Side chains at the interface of a minibinder and QueH

A tryptophan sits on a helix of the target, epoxyqueuosine reductase QueH from Eubacteriales, with several nonpolar side chains of a 64-residue minibinder gathered around it. Every structure and binding effect here is computed from modelled interfaces, not measured.

The target sequence: MSMLLHACCGPCAMYPVDFLLSEGVDLDLYWFNPNIHPLYEWNRRLENLQKAADHYNVTLVRDGGEGHIDCREDYWKSGDYLSEYKSRCEMCYDVRLDNVAKFAAENGYDSICTTLLVSPYQQHDTIARIAGDKASKYGVRFDYYDFRPGFRDGQNMARDIGLYRQKYCGCIFSLEESKFKDKILKSFED

The starting binder: QPPPGPGEFVNERTGERYTFDEVMERAVRRLSSESFRALIAAVREALERLEPFSVIDVSDYDAF

The two are predicted to dock like this:
């Protein structure tokens, strides 16, 4: 039995992976985050997710569209026809969770989950609902876990192994809204 | 019939066109915080309008 675990970043993966491995779950990490801008941040998060995967000896699957520019460009354009969503964040969850469920079904995984469920700052119930809907759509199982009690432990684990810890959700709109915006923008120079 | 979307970014003074990723890379590296906020507001508005083939003019931003 194998799980495909969508991961938004290295720090967010630490506690969920640690917990699932302790429960005997066989899992691969999955990178698909076309929402992340700029390209510098997209690469930095992927690099640090690979460090987390290496730390736990788990495989990281990188199917975010082979050309990262095209994948992220398709994401930008998709927002205009998703008017049925209550918010852009709901659209963002939908796009990412559809992709992970589809990949899981096509590649013989039994179940999906997502590290988005570790964050106390995300729309937890919306994420869980969409993940369940997408799993059902593609005929895979959604294994729900509330990872939020381990959020602080995951951040501490990430710090202990030197992972980059992000200061915005990854989309350009959350960057603009962040109270750390000036510091974040400075970190992208050269 | 093409899908709805912003379509493209253009400097209407020069005719130069940019992808979303090219615009964001220049914006985060070159714009002041105020200009960055203004550009992102324009992008948000275009997405919320859901108009097909929207064109965002970047000619008034210093980085383009």
């Amino acid at each position: 039995m194998s799980m495909l675990l969508h991961a938004c970043c290295g720090p967010c993966a630490m506690y969920p992976v640690d917990f699932l491995l302790s429960e005997g779950v066989d899992l691969d990490l999955y990178w698909f985050n076309p929402n992340i801008h700029p390209l510098y941040e997209w690469n930095r998060r992927l690099e640090n997710l690979q460090k987390a995967a290496d730390h736990y000896n788990v495989t990281l699957v990188r199917d975010g569209g082979e050309g990262h520019i095209d994948c992220r460009e398709d994401y930008w354009k998709s927002g205009d026809y998703l008017s049925e969503y209550k918010s852009r964040c709901e659209m963002c969850y939908d796009v990412r969770l559809d992709n992970v469920a589809k990949f899981a079904a096509e590649n013989g995984y039994d179940s999906i989950c997502t590290t988005l469920l570790v964050s106390p700052y995300q729309q937890h119930d919306t994420i869980a609902r969409i993940a369940g809907d997408k799993a059902s759509k593609y005929g895979v199982r959604f294994d729900y876990y509330d990872f939020r009690p381990g959020f602080r432990d995951g951040q501490n684990m990430a710090r202990d192994i030197g992972l980059y810890r992000q200061k915005y959700c990854g989309c350009i709109f959350s960057l603009e809204e962040s109270k750390f915006k000036d510091k974040i923008l400075k970190s992208f120079e050269d | 019939q093409p899908p709805p979307g912003p379509g493209e970014f253009v400097n209407e003074r020069t005719g130069e066109r940019y992808t979303f990723d090219e615009v964001m890379e220049r914006a985060v590296r070159r714009l002041s915080s105020e200009s960055f906020r203004a550009l992102i507001a324009a992008v948000r508005e275009a997405l919320e309008r859901l108009e097909p083939f929207s064109v965002i003019d970047v000619s008034d931003y210093d980085a383009f």

That tryptophan is Trp76. The binder's first helix runs past the target's His37, Pro38 and Phe188, and its second lies along the target's Ile172, Phe173 and Glu176. Each trial edits the template, meaning the best binder so far.

How does the L50G variant compare with the template in affinity? It is predicted to outperform it by a wide margin, and becomes the template. The binder's loop residue Leu50 rests on the target's Ser83, whereas glycine only grazes Gly79 and Asp80. Elsewhere, binder Phe53 settles against target Trp76 and binder Glu25 gains a salt bridge to target Arg72, though a backbone hydrogen bond to target Glu73 goes. Glycine's flexibility may let the rest of the binder seat better.

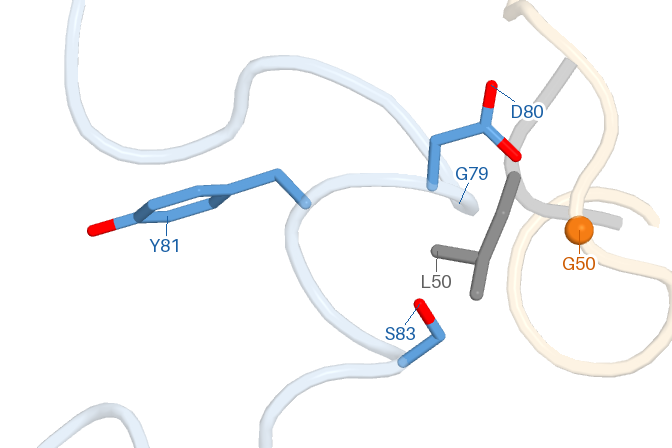
L50G, with the old side chain gray, the new residue orange, and target Gly79, Asp80, Tyr81 and Ser83 blue. Each close-up shows one of several predicted models, with close polar atoms joined by dashes; the description keeps to bonds found in a majority of the models.

Would the binder bind better or worse after E25D, L47F and G50M? Worse, the prediction says. In the first helix, the shorter Asp25 loses its links to target Leu39 and Arg72. In the second, Phe47 keeps target Trp76 but trades Phe173 for Arg88 and Met91, while binder Met50 lies against target Leu82 and Ser83. Giving up the glycine plausibly costs something, though the edits are not separated.

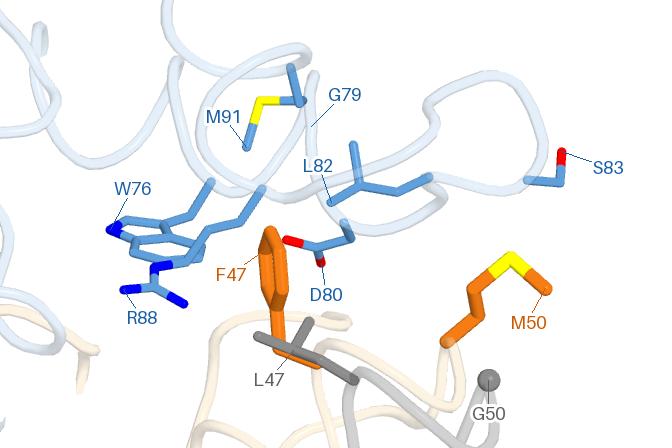
L47F and G50M among target Trp76, Leu82, Ser83, Arg88 and Met91.

F20R with I40W: good idea or bad for binding? Bad; predicted binding drops sharply. Binder Phe20, in the first helix, touches target His37 and Trp76, but arginine leaves His37 and pairs with Asp70 and Glu73. In the second helix, Trp40 loses target Glu176 and reaches Tyr75, Trp76 and Gly79. The binder sits differently, suggesting that the original fit cannot accommodate the charge, the bulk or both.

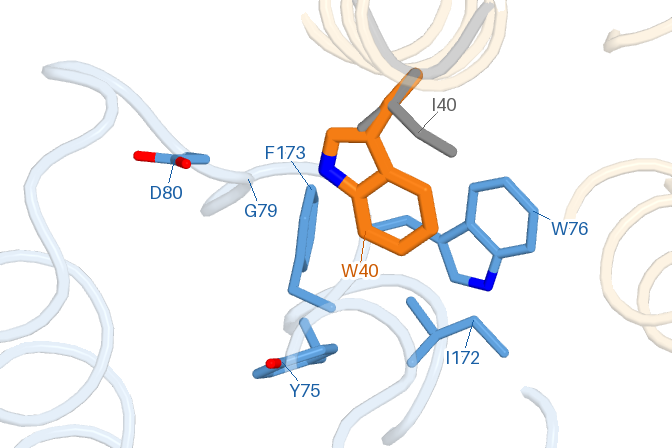
I40W near target Tyr75, Trp76, Ile172 and Phe173, with the old binder laid onto the new pose.

Which binds more strongly, F36L or the template? The template is predicted to. From the second helix, Phe36 spans the target's Ile172, Leu175, Glu176, Lys181 and Leu185, and leucine retains only Leu185. Salt bridges to target Arg72 and Glu176 also disappear. This patch seems to need the reach of a broad ring, beyond simple hydrophobicity.

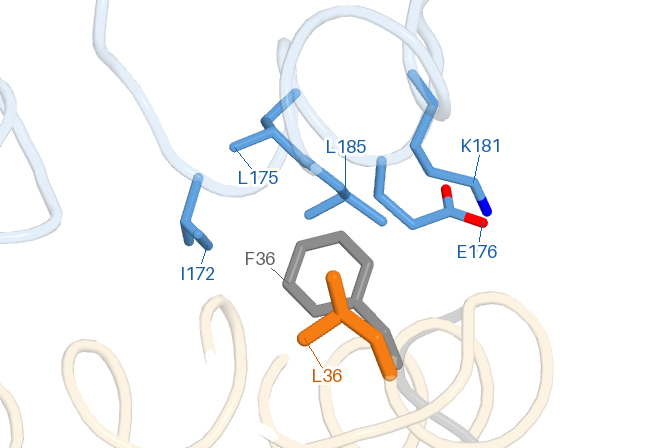
F36L beside target Ile172, Leu175, Glu176, Lys181 and Leu185.

How does a variant with V28M and R30I measure up? Its computed affinity falls far short of the template's. In the first helix, Val28 nestles among target Pro38, Leu185 and Phe188, while binder Arg30 has no lasting partner. Methionine may be too long for that niche, but the variant cannot be placed reliably, so no contacts confirm this.

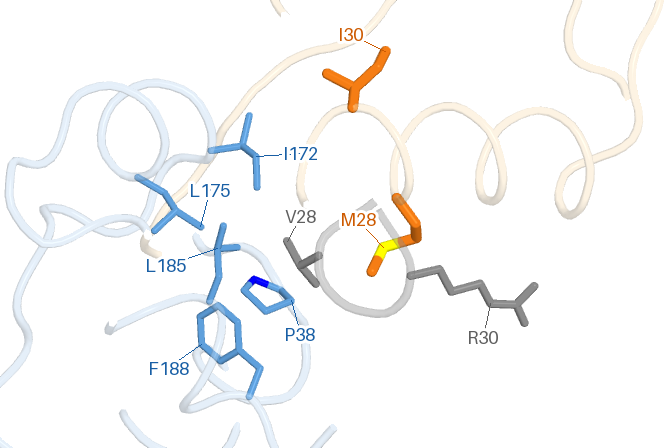
V28M and R30I laid onto the earlier pose, with target Pro38, Leu185 and Phe188.

Is binding better or worse after F20R, S33N and E51S? Much worse, by prediction. The edits replace the ring against target His37 and Trp76, a second-helix serine hydrogen-bonded to target Asp182, and a loop glutamate that brushes target Gly79. No dependable binding arrangement emerges. Arg20 has now featured in two large setbacks for the binder, which makes it a suspect, although both involve other edits.

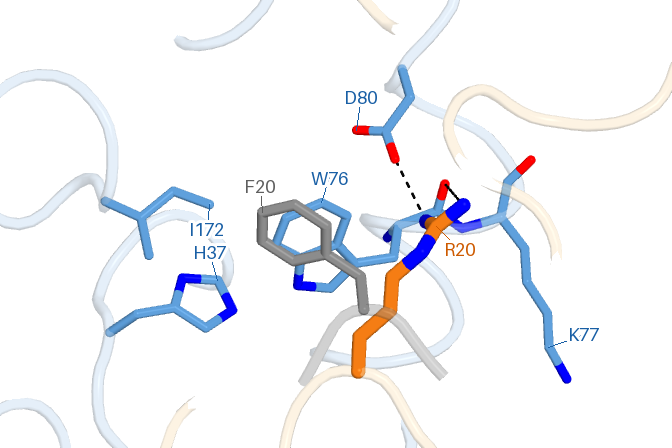
F20R with target His37, Trp76, Lys77, Asp80 and Ile172.

Are R29D and V43M a good idea? No, binding is expected to drop. The first helix's Arg29 lightly touches target Asp190, and aspartate loses that contact, while Met43 in the second helix meets target Phe173 as valine does. Binder Val28 also slips off target Leu185. Repulsion between the new aspartate and target Asp190 is one possible cause.

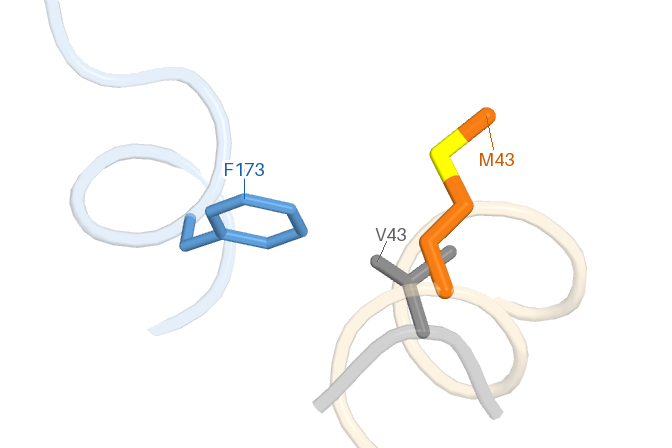
V43M against target Phe173.

Rank E25V, I40L and L47W together against the template: which is stronger? The template has the higher modelled affinity. Binder Val25 keeps target Pro38 but cannot make glutamate's polar links, and binder Leu40 holds only target Phe173. Binder Trp47 leaves target Trp76, Leu82 and Phe173 for Glu73 and Lys77. With the whole binder repositioned, blame is hard to assign.

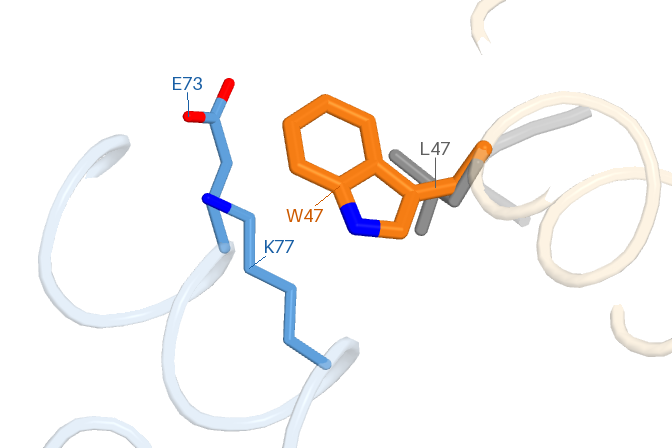
L47W by target Glu73 and Lys77, with the old binder laid onto the new pose.

Where does E25F stand relative to the template? Far below it in predicted affinity. Binder Glu25 hydrogen-bonds to the backbone of target Leu39 and pairs with Arg72. Phenylalanine can do neither, and lies against target Pro38, Leu185 and Phe188, the niche of binder Val28. The binder shifts and Val28 loses target Pro38, so the ring probably crowds its neighbour.

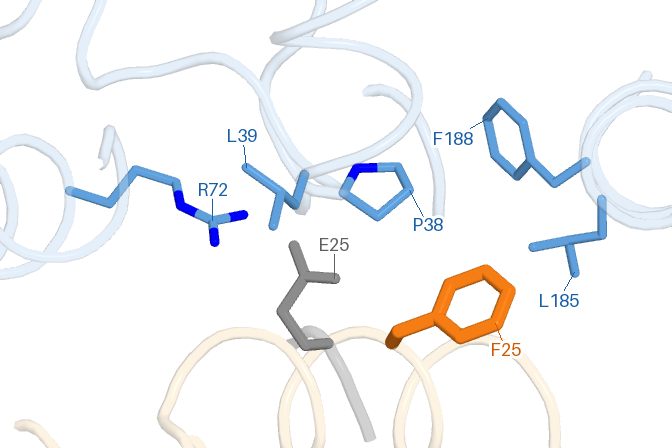
E25F with target Pro38, Leu39, Arg72, Leu185 and Phe188.

Does the binder gain or lose affinity with G15R, E25D and I40L? Neither; binding is predicted to be similar, and the template stays. Binder position 15, on a strand, has no steady contact either way, and Leu40 keeps isoleucine's target partners, Ile172, Phe173 and Glu176. Binder Asp25 only skims target Pro38, a loss perhaps offset by a new salt bridge from binder Arg37 to target Glu176.

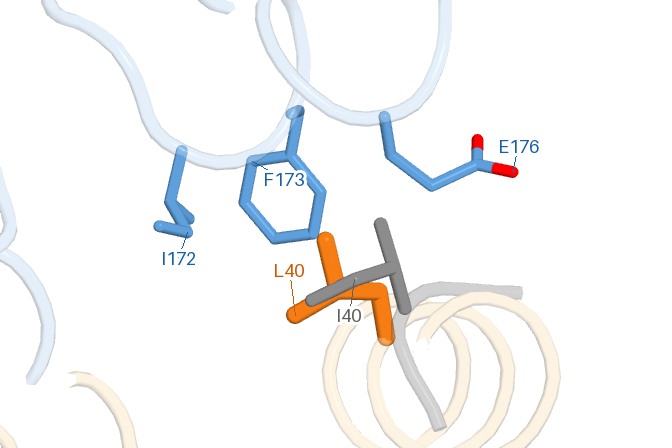
I40L against target Ile172, Phe173 and Glu176.

T19K with R44K: a good move or a bad one? Good; predicted affinity rises, and both edits enter the template. The binder's loop residue Thr19 hardly reaches target Glu73, whereas lysine lies along it and forms a salt bridge. In the second helix, Lys44 keeps target Phe173 and Glu177 but loses arginine's bridge to Glu176. The contacts point to binder Lys19 as the likelier contributor, without isolating it.

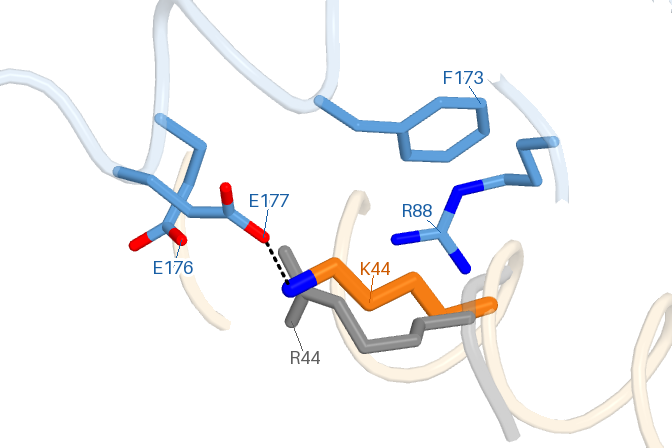
R44K among target Arg88, Phe173, Glu176 and Glu177.

Which holds the target more tightly, E25L or the template? The template, as computed. Leucine touches target Pro38 and Phe188 but forfeits the bonds to Leu39 and Arg72, and the binder adopts another orientation. Valine, phenylalanine and leucine here have each come with a displaced binder, suggesting that this spot suits a polar, acidic group.

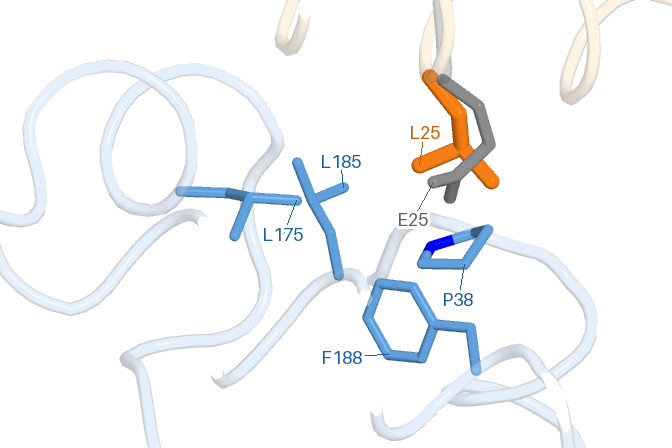
E25L near target Pro38 and Phe188, with the old binder laid onto the new pose.

How does the combination of E25D, V28A and F53L compare? It falls short of the template in predicted binding. Binder Asp25 keeps all of glutamate's contacts this time. Binder Ala28, however, no longer reaches target Leu185, and the loop's Leu53 merely brushes target Trp76, where phenylalanine covers Trp76, Lys77 and Ser78. Thinner nonpolar packing is the likely explanation.

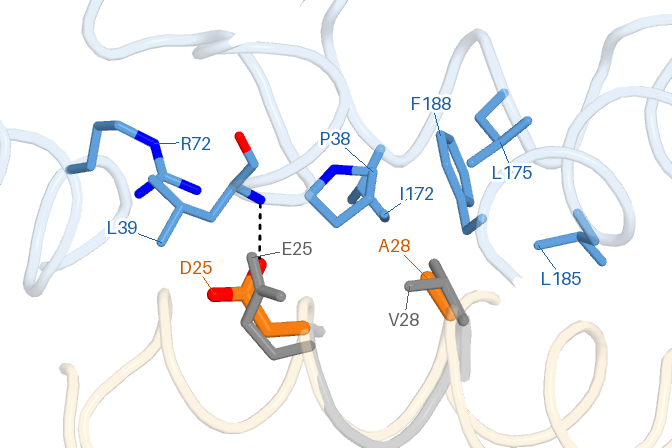
E25D and V28A with target Pro38, Leu39, Arg72, Leu185 and Phe188.

Should we expect better or worse binding from E25D, R37S and K44R? Better, the prediction says, and this variant becomes the template. In the second helix, Arg37 holds a positive charge near target Lys181; serine removes it and hydrogen-bonds to both Lys181 and Glu176. Binder Arg44 again bridges target Glu176 and Glu177. Binder Asp25 keeps only target Pro38, but binder Asp21 takes over the hydrogen bond to target Leu39, while binder Lys19 loses its salt bridge. Relief of repulsion may help, though the three edits share the credit.

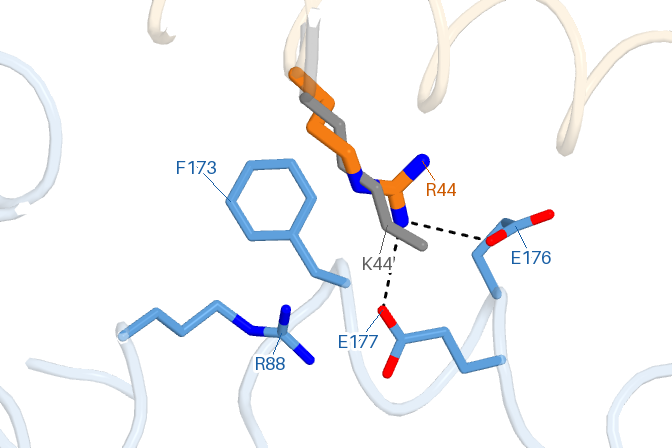
K44R among target Arg88, Phe173, Glu176 and Glu177.

K19E, F20M and F36A: good idea or bad? Bad, with a steep fall in modelled affinity. Binder Glu19 brings a like charge up to target Glu73, binder Met20 keeps target Trp76 but loses His37, and binder Ala36 leaves the patch around target Leu175 altogether. The binder shifts, probably because both helices lose support.

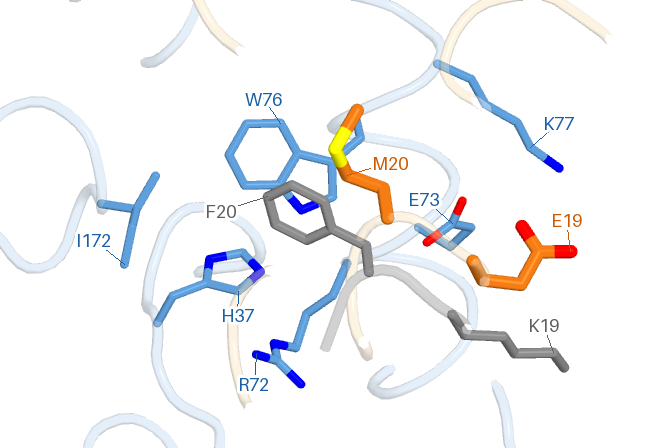
F20M and K19E with target His37, Arg72, Glu73 and Trp76.

Which ranks higher, the template or a variant with M24E, R44K and L47D? The template is predicted to bind far more strongly. The first helix's Met24 lies on target His37 and Ile172, and binder Leu47 on target Trp76 and Phe173; the variant has no trustworthy placement. Since the binder tolerates Lys44 in an earlier trial, the cost of burying two acids in nonpolar surroundings is the likelier cause.

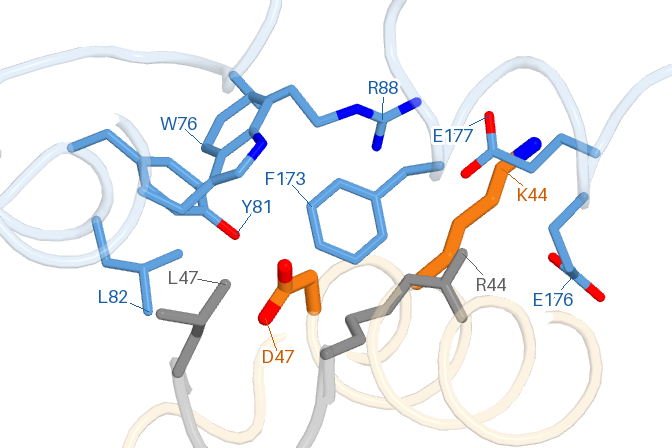
R44K and L47D laid onto the earlier pose, with target Trp76, Phe173, Glu176 and Glu177.

The best design overall carries T19K, E25D, R37S and L50G, with position 44 back at arginine, and is predicted to bind far better than the start.

Its sequence: QPPPGPGEFVNERTGERYKFDEVMDRAVRRLSSESFSALIAAVREALERGEPFSVIDVSDYDAF

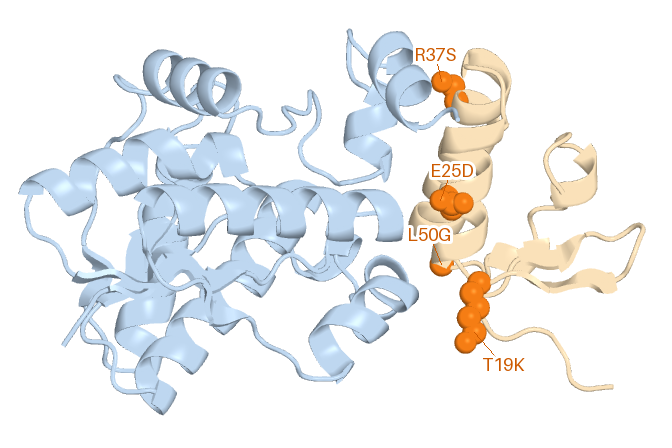
The final complex, with the target pale blue, the binder pale orange, and side chains that differ from the start as orange spheres.

So what does this target want from a binder? The predictions favor a closely fitted nonpolar core. The clearest case is binder Phe36, on the patch around target Leu175. Combined edits also support keeping binder Phe20 and Leu47 on target Trp76, binder Met24 on target Ile172, binder Val28 beside target Pro38, and Phe53 in the binder's loop. Isoleucine or leucine appears to serve at binder position 40.

Around that core, the predictions favor glycine at binder position 50 and an acid at 25. Less certainly, they favor lysine at 19 facing target Glu73, serine at 37 beside target Lys181, and a positive residue at 44 facing target Glu176 and Glu177. They disfavor nonpolar residues at binder position 25, smaller ones at 36, and combinations that put charges into the core or crowd it with tryptophan.